# Designing a nanobody against a Streptomyces DUF4254 protein

The starting design is a 116-residue nanobody (VHH) that sits across a loop and neighboring helices of its target, a DUF4254 domain-containing protein from Streptomyces. All structures and binding outcomes here are predicted from modeled complexes, not measured.

Target sequence: MAPLDEDVVSGVLAAMRRWSALDGDALLDDVGAVIDDVVPAEDDVEELAERLRGHLMRLVAVAVANKTDEDEQAAELIERARDIRSDELPGDYWRAVGHLRRMAWSVNELLERLGAVRCLREYA

Starting nanobody: QLQLVESGGGLVQAGGSLRLSCTASGSNYYMGWFRQGPGKEREFVAYISSSGSSTYYADSVKGRFTISRDNAKNTLYLQMNSLKSEDTAVYYCAAEGPRPDDDDVWGKGTRVTVSS

Computed backbone of the complex, before any changes:
């Protein structure tokens, strides 16, 4: 990591303001509730599904608004996010939890890639 | 390719205990136990996270059954205590694939019969 000068700090702050459209704490909490070695309770599954779909929708919107979909890897993740978000939640608990986990991994992968792409653009 | 092999089923008296095992050919899977009683649909019994730190049980077995795993041996366990006649079933081990394209994997089952 190169030393942070005033131009780099300004770029990071601008990126953080655009990322403020994402509720990062809620996003990380909901992802963790599903993939951080946790088995969600049956009563929580439908609500978690709704929240994860919202996170995917908002994350894709932020990515497109910031033209990060021009990155080939990000574009693939965005398409997978759109596909997973549109699938119906399976009716049985076991398969429904599997679907939650697929959504949460999609959020996590897309978030990590978008961060990497923005960091490279900010410093280039 | 992930393969699951159950063992430990048998005949046991009501009130007794039995331990089921499921050996997997790999690790890093969320795993679970299901059962199918005579003339019934297959039902969820217990679910466990990849490390084994988080579990969830069907109401009918809470307090009597314990799911656990030994990842060094790639083995899933179901300790069944205070067995009742309604626990009579074929018990299946299952593993959920962690990625969107992975199919769930099921064992062939092991039979448990609880006599009164």
């Amino acid at each position: 990591m190169a030393p942070l000068d005033e131009d780099v700090v300004s770029g990071v702050l601008a990126a953080m303001r655009r990322w403020s459209a994402l509720d990062g704490d809620a996003l990380l909490d909901d992802v963790g509730a599903v993939i951080d070695d946790v088995v969600p309770a049956e009563d929580d599954v439908e609500e978690l599904a709704e929240r994860l779909r919202g996170h995917l929708m908002r994350l894709v919107a932020v990515a497109v608004a910031n033209k990060t979909d021009e990155d080939e890897q990000a574009a693939e993740l965005i398409e997978r996010a759109r596909d997973i978000r549109s699938d119906e939640l399976p009716g049985d608990y076991w398969r429904a939890v599997g679907h939650l986990r697929r959504m949460a991994w999609s959020v996590n992968e897309l978030l990590e890639r978008l961060g990497a792409v923005r960091c490279l653009r900010e410093y280039a | 390719q992930l393969q699951l092999v159950e063992s430990g089923g048998g005949l046991v008296q009501a009130g007794g205990s039995l331990r089921l095992s499921c050996t997997a050919s790999g690790s890093n899977y969320y795993m679970g136990w299901f059962r199918q009683g005579p003339g019934k649909e297959r039902e969820f019994v217990a679910y466990i996270s990849s490390s084994g730190s988080s579990t969830y049980y069907a109401d009918s077995v809470k307090g009597r059954f314990t799911i656990s795993r030994d990842n060094a041996k790639n083995t899933l366990y179901l300790q069944m205590n205070s067995l009742k006649s309604e626990d009579t079933a074929v018990y299946y081990c299952a593993a959920e694939g962690p990625r969107p394209d992975d199919d769930d994997v099921w064992g062939k089952g092991t039979r448990v019969t609880v006599s009164s």

Residues are numbered sequentially along each chain, without an antibody numbering scheme. At the target's D37–V39 loop, the binder's S49, S50, S51 and S53 hydrogen-bond to D37, while its Y30 and S54 bond to the loop backbone. On the helical surface, target W94 is surrounded by binder F34, Y47, A94, E96 and D104, and target Y93 meets binder F44, Y47 and Y56. Salt bridges join binder E96 to target R101 and binder R99 to target E109. Every substitution below is in the binder.

1. Y30L, M31V and D104Y together score below the starting design. Leucine cannot make Y30's side-chain hydrogen bonds to the target's R101 and the backbone of V34, D37 and V38, and D104Y replaces a partner of target W94. Either change could matter, but the variant cannot be placed reliably, so its contacts are unknown.

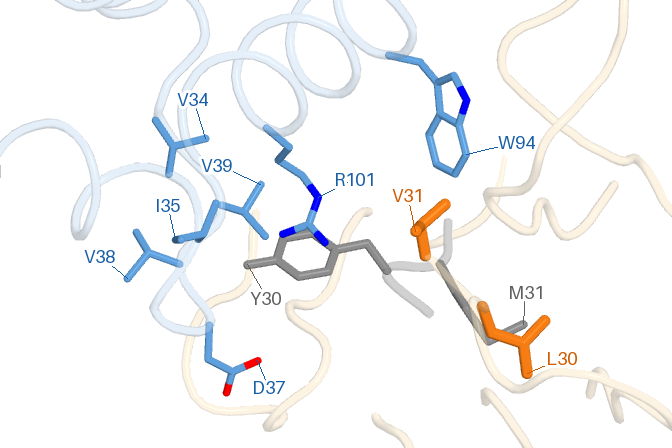
Y30L and M31V laid onto the earlier pose near target V34, D37, W94 and R101, with old side chains gray, new ones orange and target residues blue. Throughout, dashed lines are the polar contacts of just the one model drawn; the description keeps to bonds found in a majority of the models.

2. E96Q with P98W gives a predicted gain and becomes the running best. Q96 gives up the salt bridge to target R101, but keeps touching W94, bonds to its backbone and reaches G98. Where proline only grazed target W105, tryptophan rests against it. Burying a neutral amide and pairing aromatic rings could both help, though their effects are not separated.

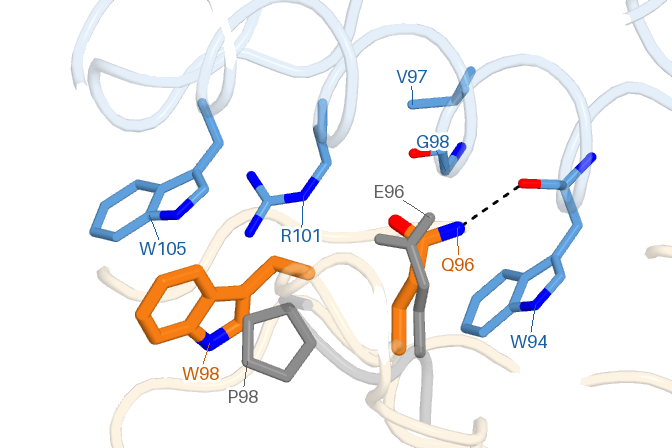
E96Q and P98W beside target W94, G98, R101 and W105.

3. Y30E and D104L bring a large predicted loss, with no dependable binding geometry. Glutamate would put a negative charge near target D37 where an aromatic ring used to lie, and leucine cannot keep D104's hydrogen bond to target W94. Both are plausible costs.

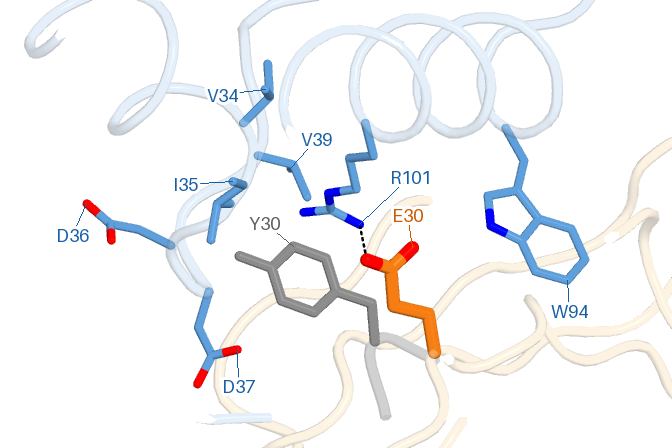
Y30E with target V34, D36, D37 and R101.

4. The combination S49Y, S50H and S51K scores far below the running best. All three serines hydrogen-bond to target D37, through side chain or backbone. The model finds no convincing placement for their replacements, perhaps because so much bulk crowds a turn that fits closely around the aspartate.

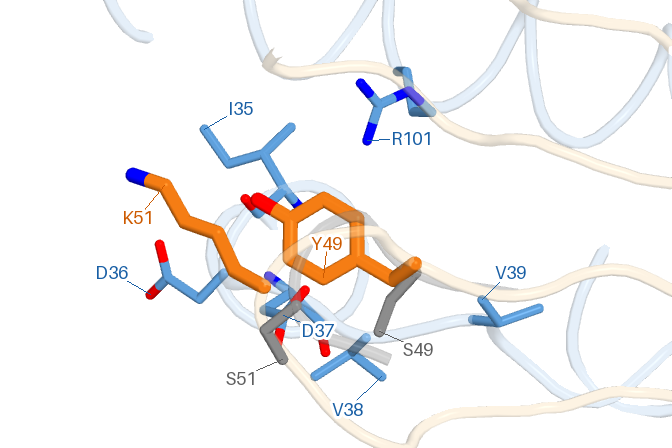
S49Y and S51K laid onto the earlier pose beside target D36, D37 and V38.

5. Y30H with D102E scores about level with the running best and is not kept. Histidine still touches target R101 but drops tyrosine's contacts with D37, V38 and V39. Meanwhile binder E102 gains a backbone hydrogen bond to target R102, and binder S51 and S53 add contacts with D37. These may offset the losses.

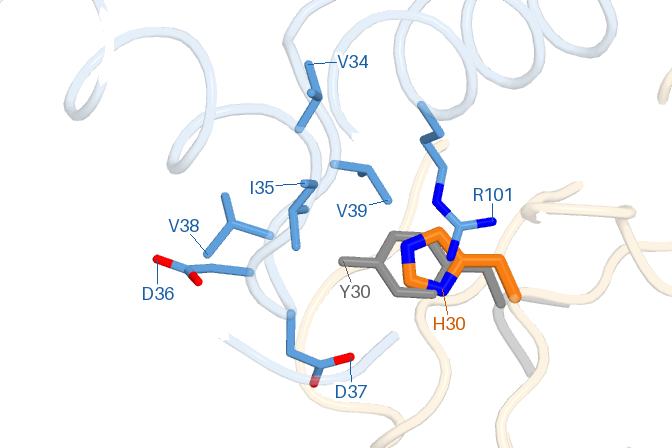
Y30H among target D37, V38, V39 and R101.

6. A94V and P100Q are computed to be favorable, and both are carried forward. Binder V94 lies against target W94 as alanine did, and its extra methyl groups may fill that space better. Binder position 100 trades contact with target W105 for contact with R80. Either substitution could account for the gain.

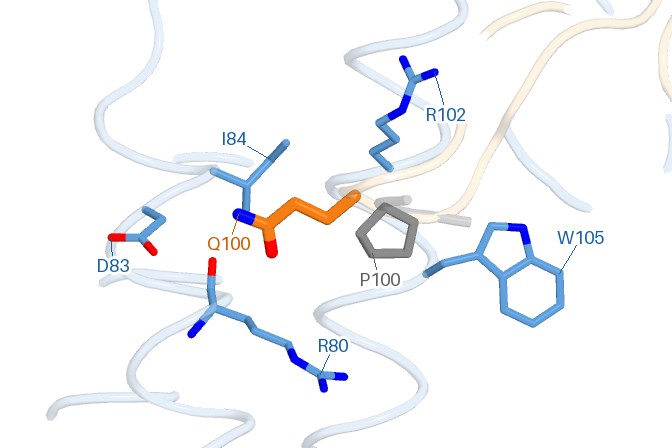
P100Q near target R80, D83, R102 and W105.

7. With S53Y, Y56W and R99K comes a large predicted loss. In the running best, S53 bonds to target D37, Y56 touches target A41, E42 and Y93, and R99's backbone bonds to target R102. Larger rings may not fit the first two sites, although the new complex is too uncertain to show this.

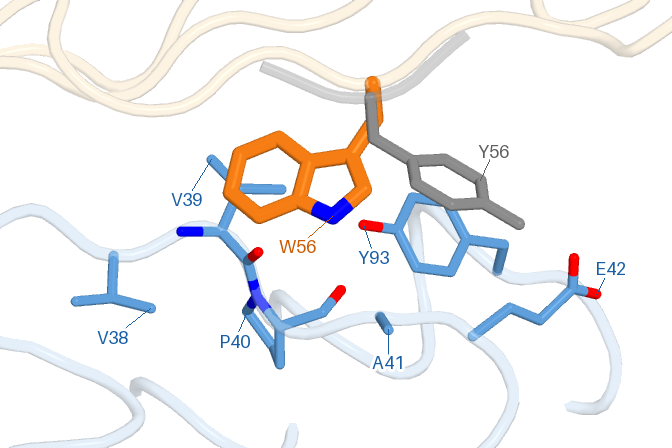
Y56W laid onto the earlier pose next to target A41, E42 and Y93.

8. S51K plus S54I is computed to be strongly unfavorable and yields no trustworthy pose. S51 had bonded to target D37, and S54 to the backbone of target V39. Lysine might seem a natural partner for aspartate, but any attraction appears insufficient when two small hydroxyl-bearing residues give way to larger ones.

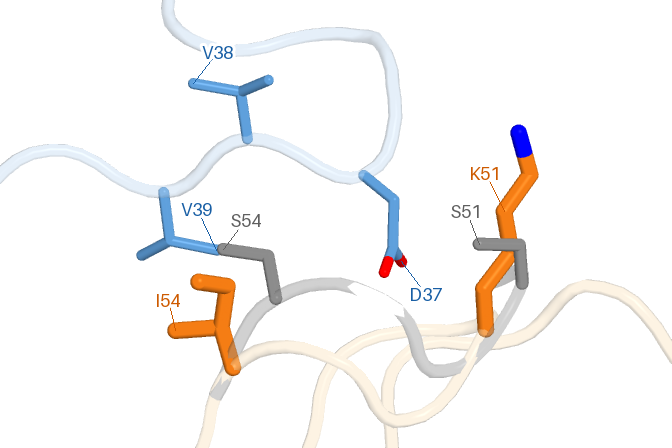
S54I and S51K alongside target D37, V38 and V39.

9. S50R and W98Y score below the running best. R50 adds a hydrogen bond to the backbone of target I35, and binder Y47 and Q96 gain bonds to target R101. However, Y98 only brushes target W105, and binder Y30 loses contacts with target D37 and V38. The new bonds apparently do not repay what is lost.

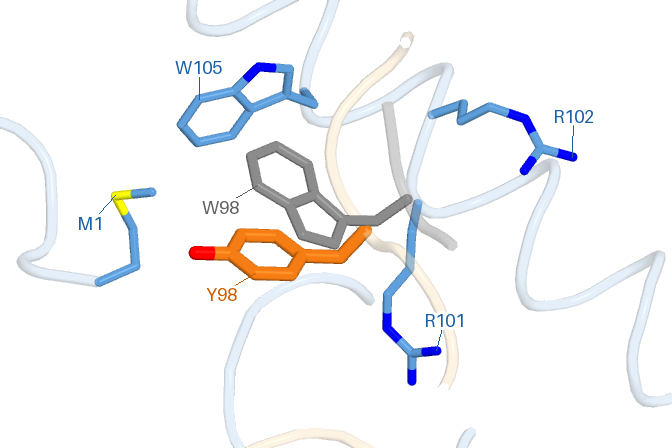
W98Y with target M1, R101, R102 and W105.

10. Pairing S49H with S54L produces a large predicted loss. The original serines hold the target loop at D37 and V39, and without them the nanobody has no well-defined placement. A likely reading is that these sites need short side chains that can hydrogen-bond at close range.

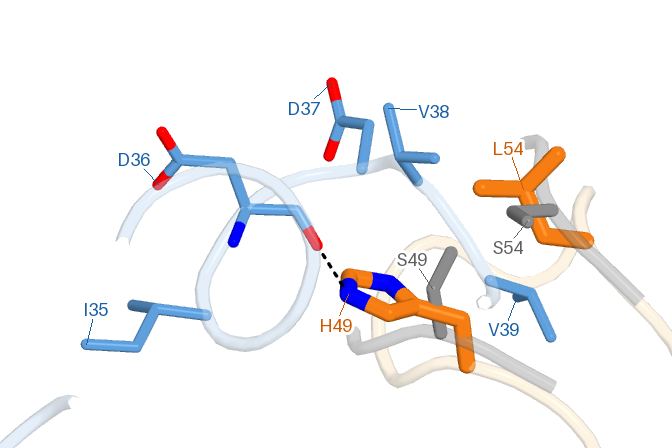
S54L and S49H beside target D37, V38 and V39.

11. I48Y with V94I scores far below the running best. I48 makes only glancing contact with target V39, so tyrosine might instead disturb the nanobody's own packing. Isoleucine at binder position 94 could also overfill the space against target W94. No reliable structure emerges to distinguish these possibilities.

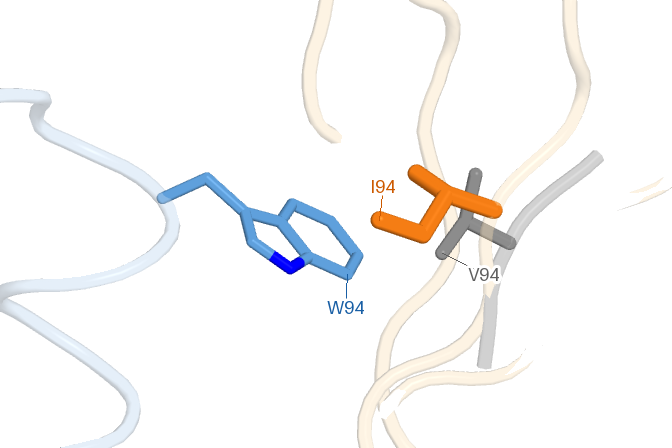
The binder's V94I next to target W94.

12. I48Y, Q96V and W98N are computed to be highly unfavorable, and the binding mode is unresolved. Valine lacks the amide with which Q96 can bond to the backbone of target W94, and asparagine offers no broad ring for target W105. I48Y is again present and may share responsibility.

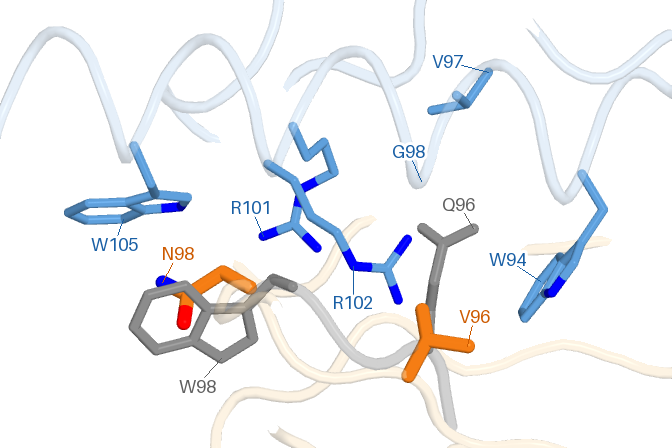
Q96V and W98N laid onto the earlier pose near target W94, G98 and W105.

13. For M31V with Y56S, the predicted loss is large. M31 scarcely reaches target W94, whereas Y56 lies against target A41, E42 and Y93 and hydrogen-bonds to E42. With no credible model of the new interface, the cause could be the missing ring or altered packing inside the nanobody around position 31.

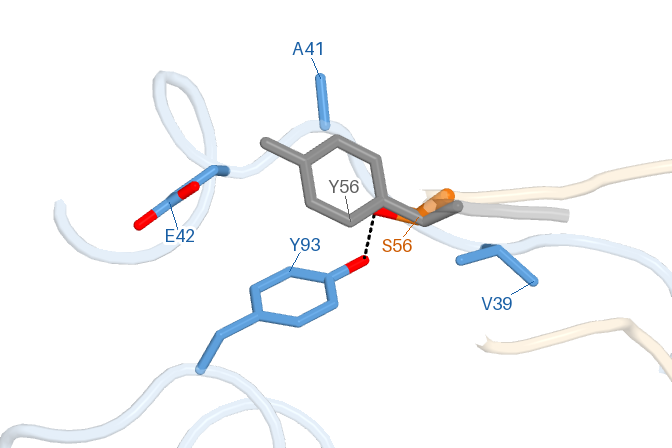
Y56S with target V39, A41, E42 and Y93.

14. S50N, S51E and Y56A score above the running best and replace it. N50 and E51 keep their backbone bonds to target D37, and binder S53 gains further bonds to it. A56 still touches target Y93 but gives up A41 and E42. A better-seated turn may outweigh the repulsion between E51 and D37. Tyrosine is evidently dispensable at position 56 here, which casts suspicion on M31V in the previous variant.

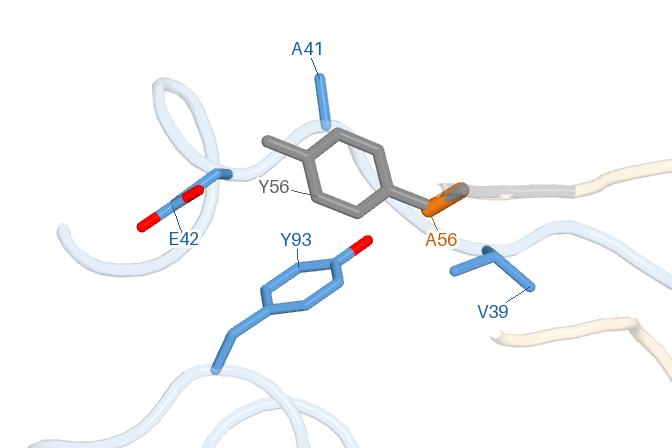
Y56A with target V39, A41, E42 and Y93.

15. S49H and N50Y lead to a large predicted loss, leaving the nanobody's position uncertain. Both original residues bond to target D37. Position 50 has accepted asparagine, and retained a defined pose with arginine, while every bulky replacement of S49 has accompanied a large loss. That makes S49H the likelier cause.

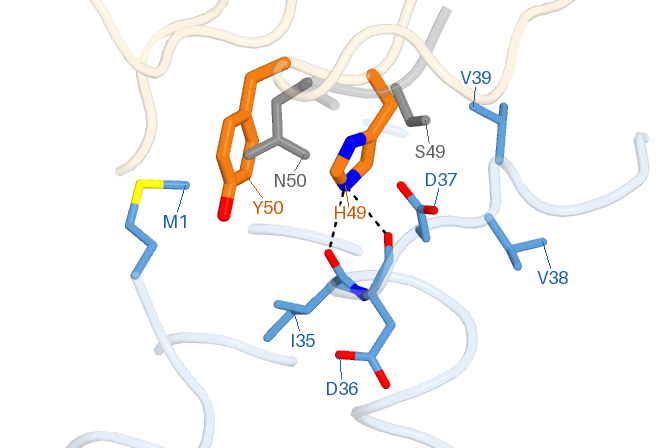
S49H and N50Y near target I35, D36 and D37.

16. Y47F with G52E scores far below the running best. F47 keeps contact with target V39, W94 and V97 but loses Y93, and binder F44 loses contact with W94. E52 gains a backbone bond to target D37, though it also brings another acid to that neighborhood. These modest contact changes do not clearly explain so large a loss.

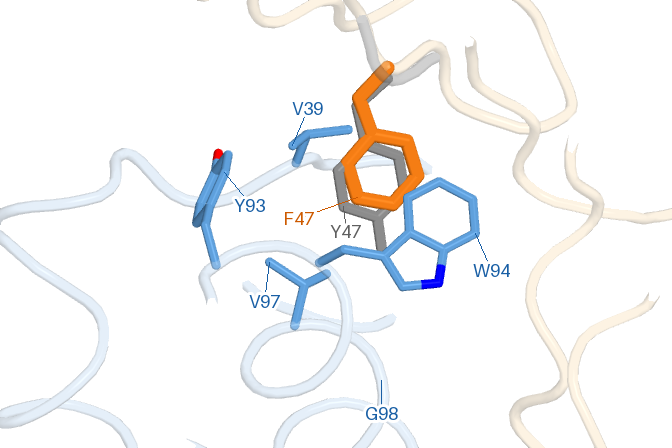
Y47F among target V39, Y93, W94 and V97.

17. M31I and G52L are computed to be very unfavorable, with no settled pose. M31 only skims target W94, as G52 does target D37, so lost contacts explain little. The cause may be structural: glycine permits tight turns that leucine resists, and branched isoleucine packs differently from flexible methionine.

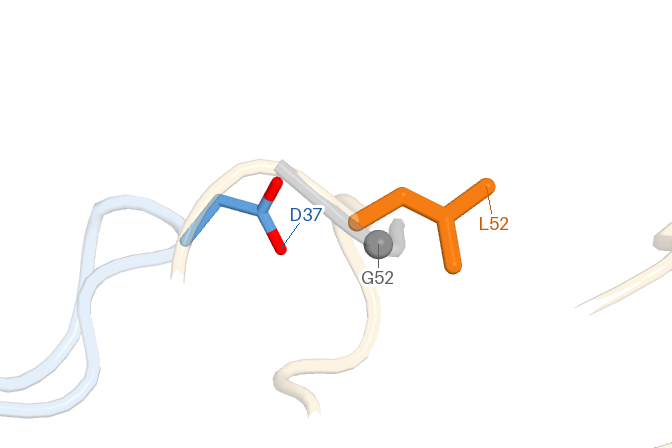
G52L laid onto the earlier pose beside target D37.

18. Y30F with S54A gives a large predicted loss. Each substitution removes just a hydroxyl group. F30 retains only its contact with target R101, losing the bonds to the V34, D37 and V38 backbone. A54 still touches target V38 and V39 but no longer bonds to V39, and binder S49 loses its bond to D37's backbone. Together, these changes suggest that hydrogen bonding to the loop backbone matters.

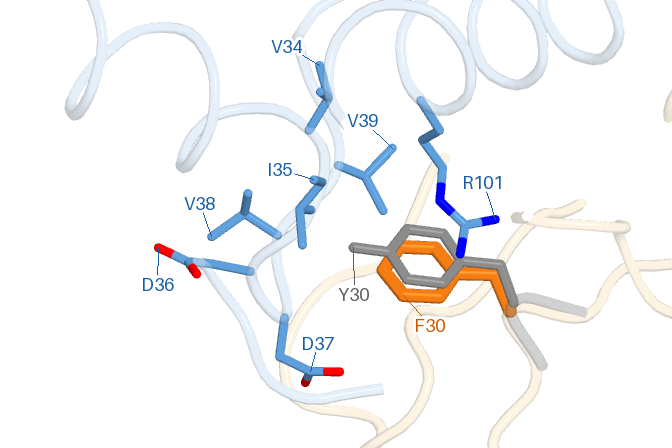
Y30F with target V34, D37, V38, V39 and R101.

19. Y30D, I48S and Q96F score far below the running best and cannot be positioned with confidence. Aspartate is probably too short to replace Y30's backbone contacts, and it shares the charge of target D37. Phenylalanine cannot reproduce Q96's hydrogen bond to target W94, while I48S may loosen the nanobody's core.

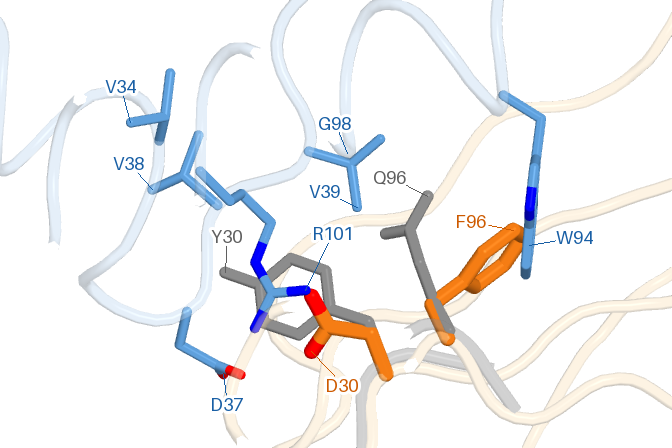
Y30D and Q96F laid onto the earlier pose near target D37, V38, W94 and R101.

The best design overall is variant 14, which scores far above the start and has a moderately confident predicted interface. It carries S50N, S51E, Y56A, A94V, E96Q, P98W and P100Q.

Final nanobody: QLQLVESGGGLVQAGGSLRLSCTASGSNYYMGWFRQGPGKEREFVAYISNEGSSTAYADSVKGRFTISRDNAKNTLYLQMNSLKSEDTAVYYCVAQGWRQDDDDVWGKGTRVTVSS

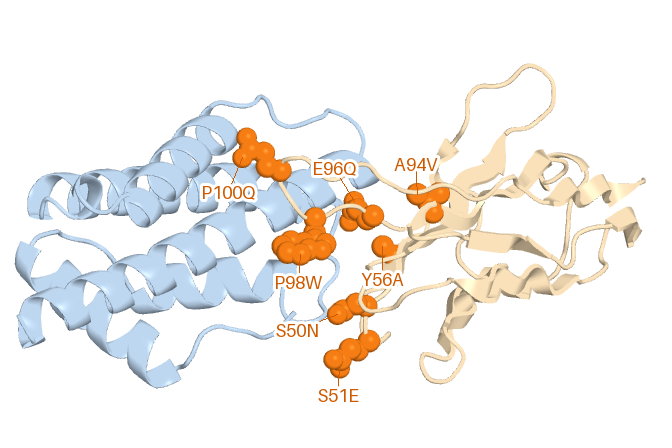
The whole final complex, with the target pale blue, the binder pale orange and side chains that differ from the start as orange spheres.

What does this target want from a binder? Because substitutions came in groups, lessons about single positions are inferences. At the target's D37–V39 loop, the predictions favor close hydrogen bonding, with serines at binder positions 49, 53 and 54, glycine at 52, and tyrosine at 30 reaching the target backbone. Histidine at 30 breaks even alongside D102E. Positions 50 and 51 bond through their own backbone and accept asparagine and glutamate, so simple charge matching is a poor guide here.

On the helical surface, the predictions favor enclosing target Y93 and W94 with the binder's aromatic F34, F44 and Y47, a compact valine at 94, and hydrogen bonds from Q96 and D104. They also favor a broad tryptophan ring at binder position 98 against target W105, while alanine can suffice at 56.

The changes to avoid, by these predictions, are bulky residues at binder positions 49 and 52–54, an acid at 30, and removal of the hydroxyls at 30 and 54 together. Binder M31 and I48 also seem best left alone: they hardly touch the target, yet every variant that changes either is a predicted loss.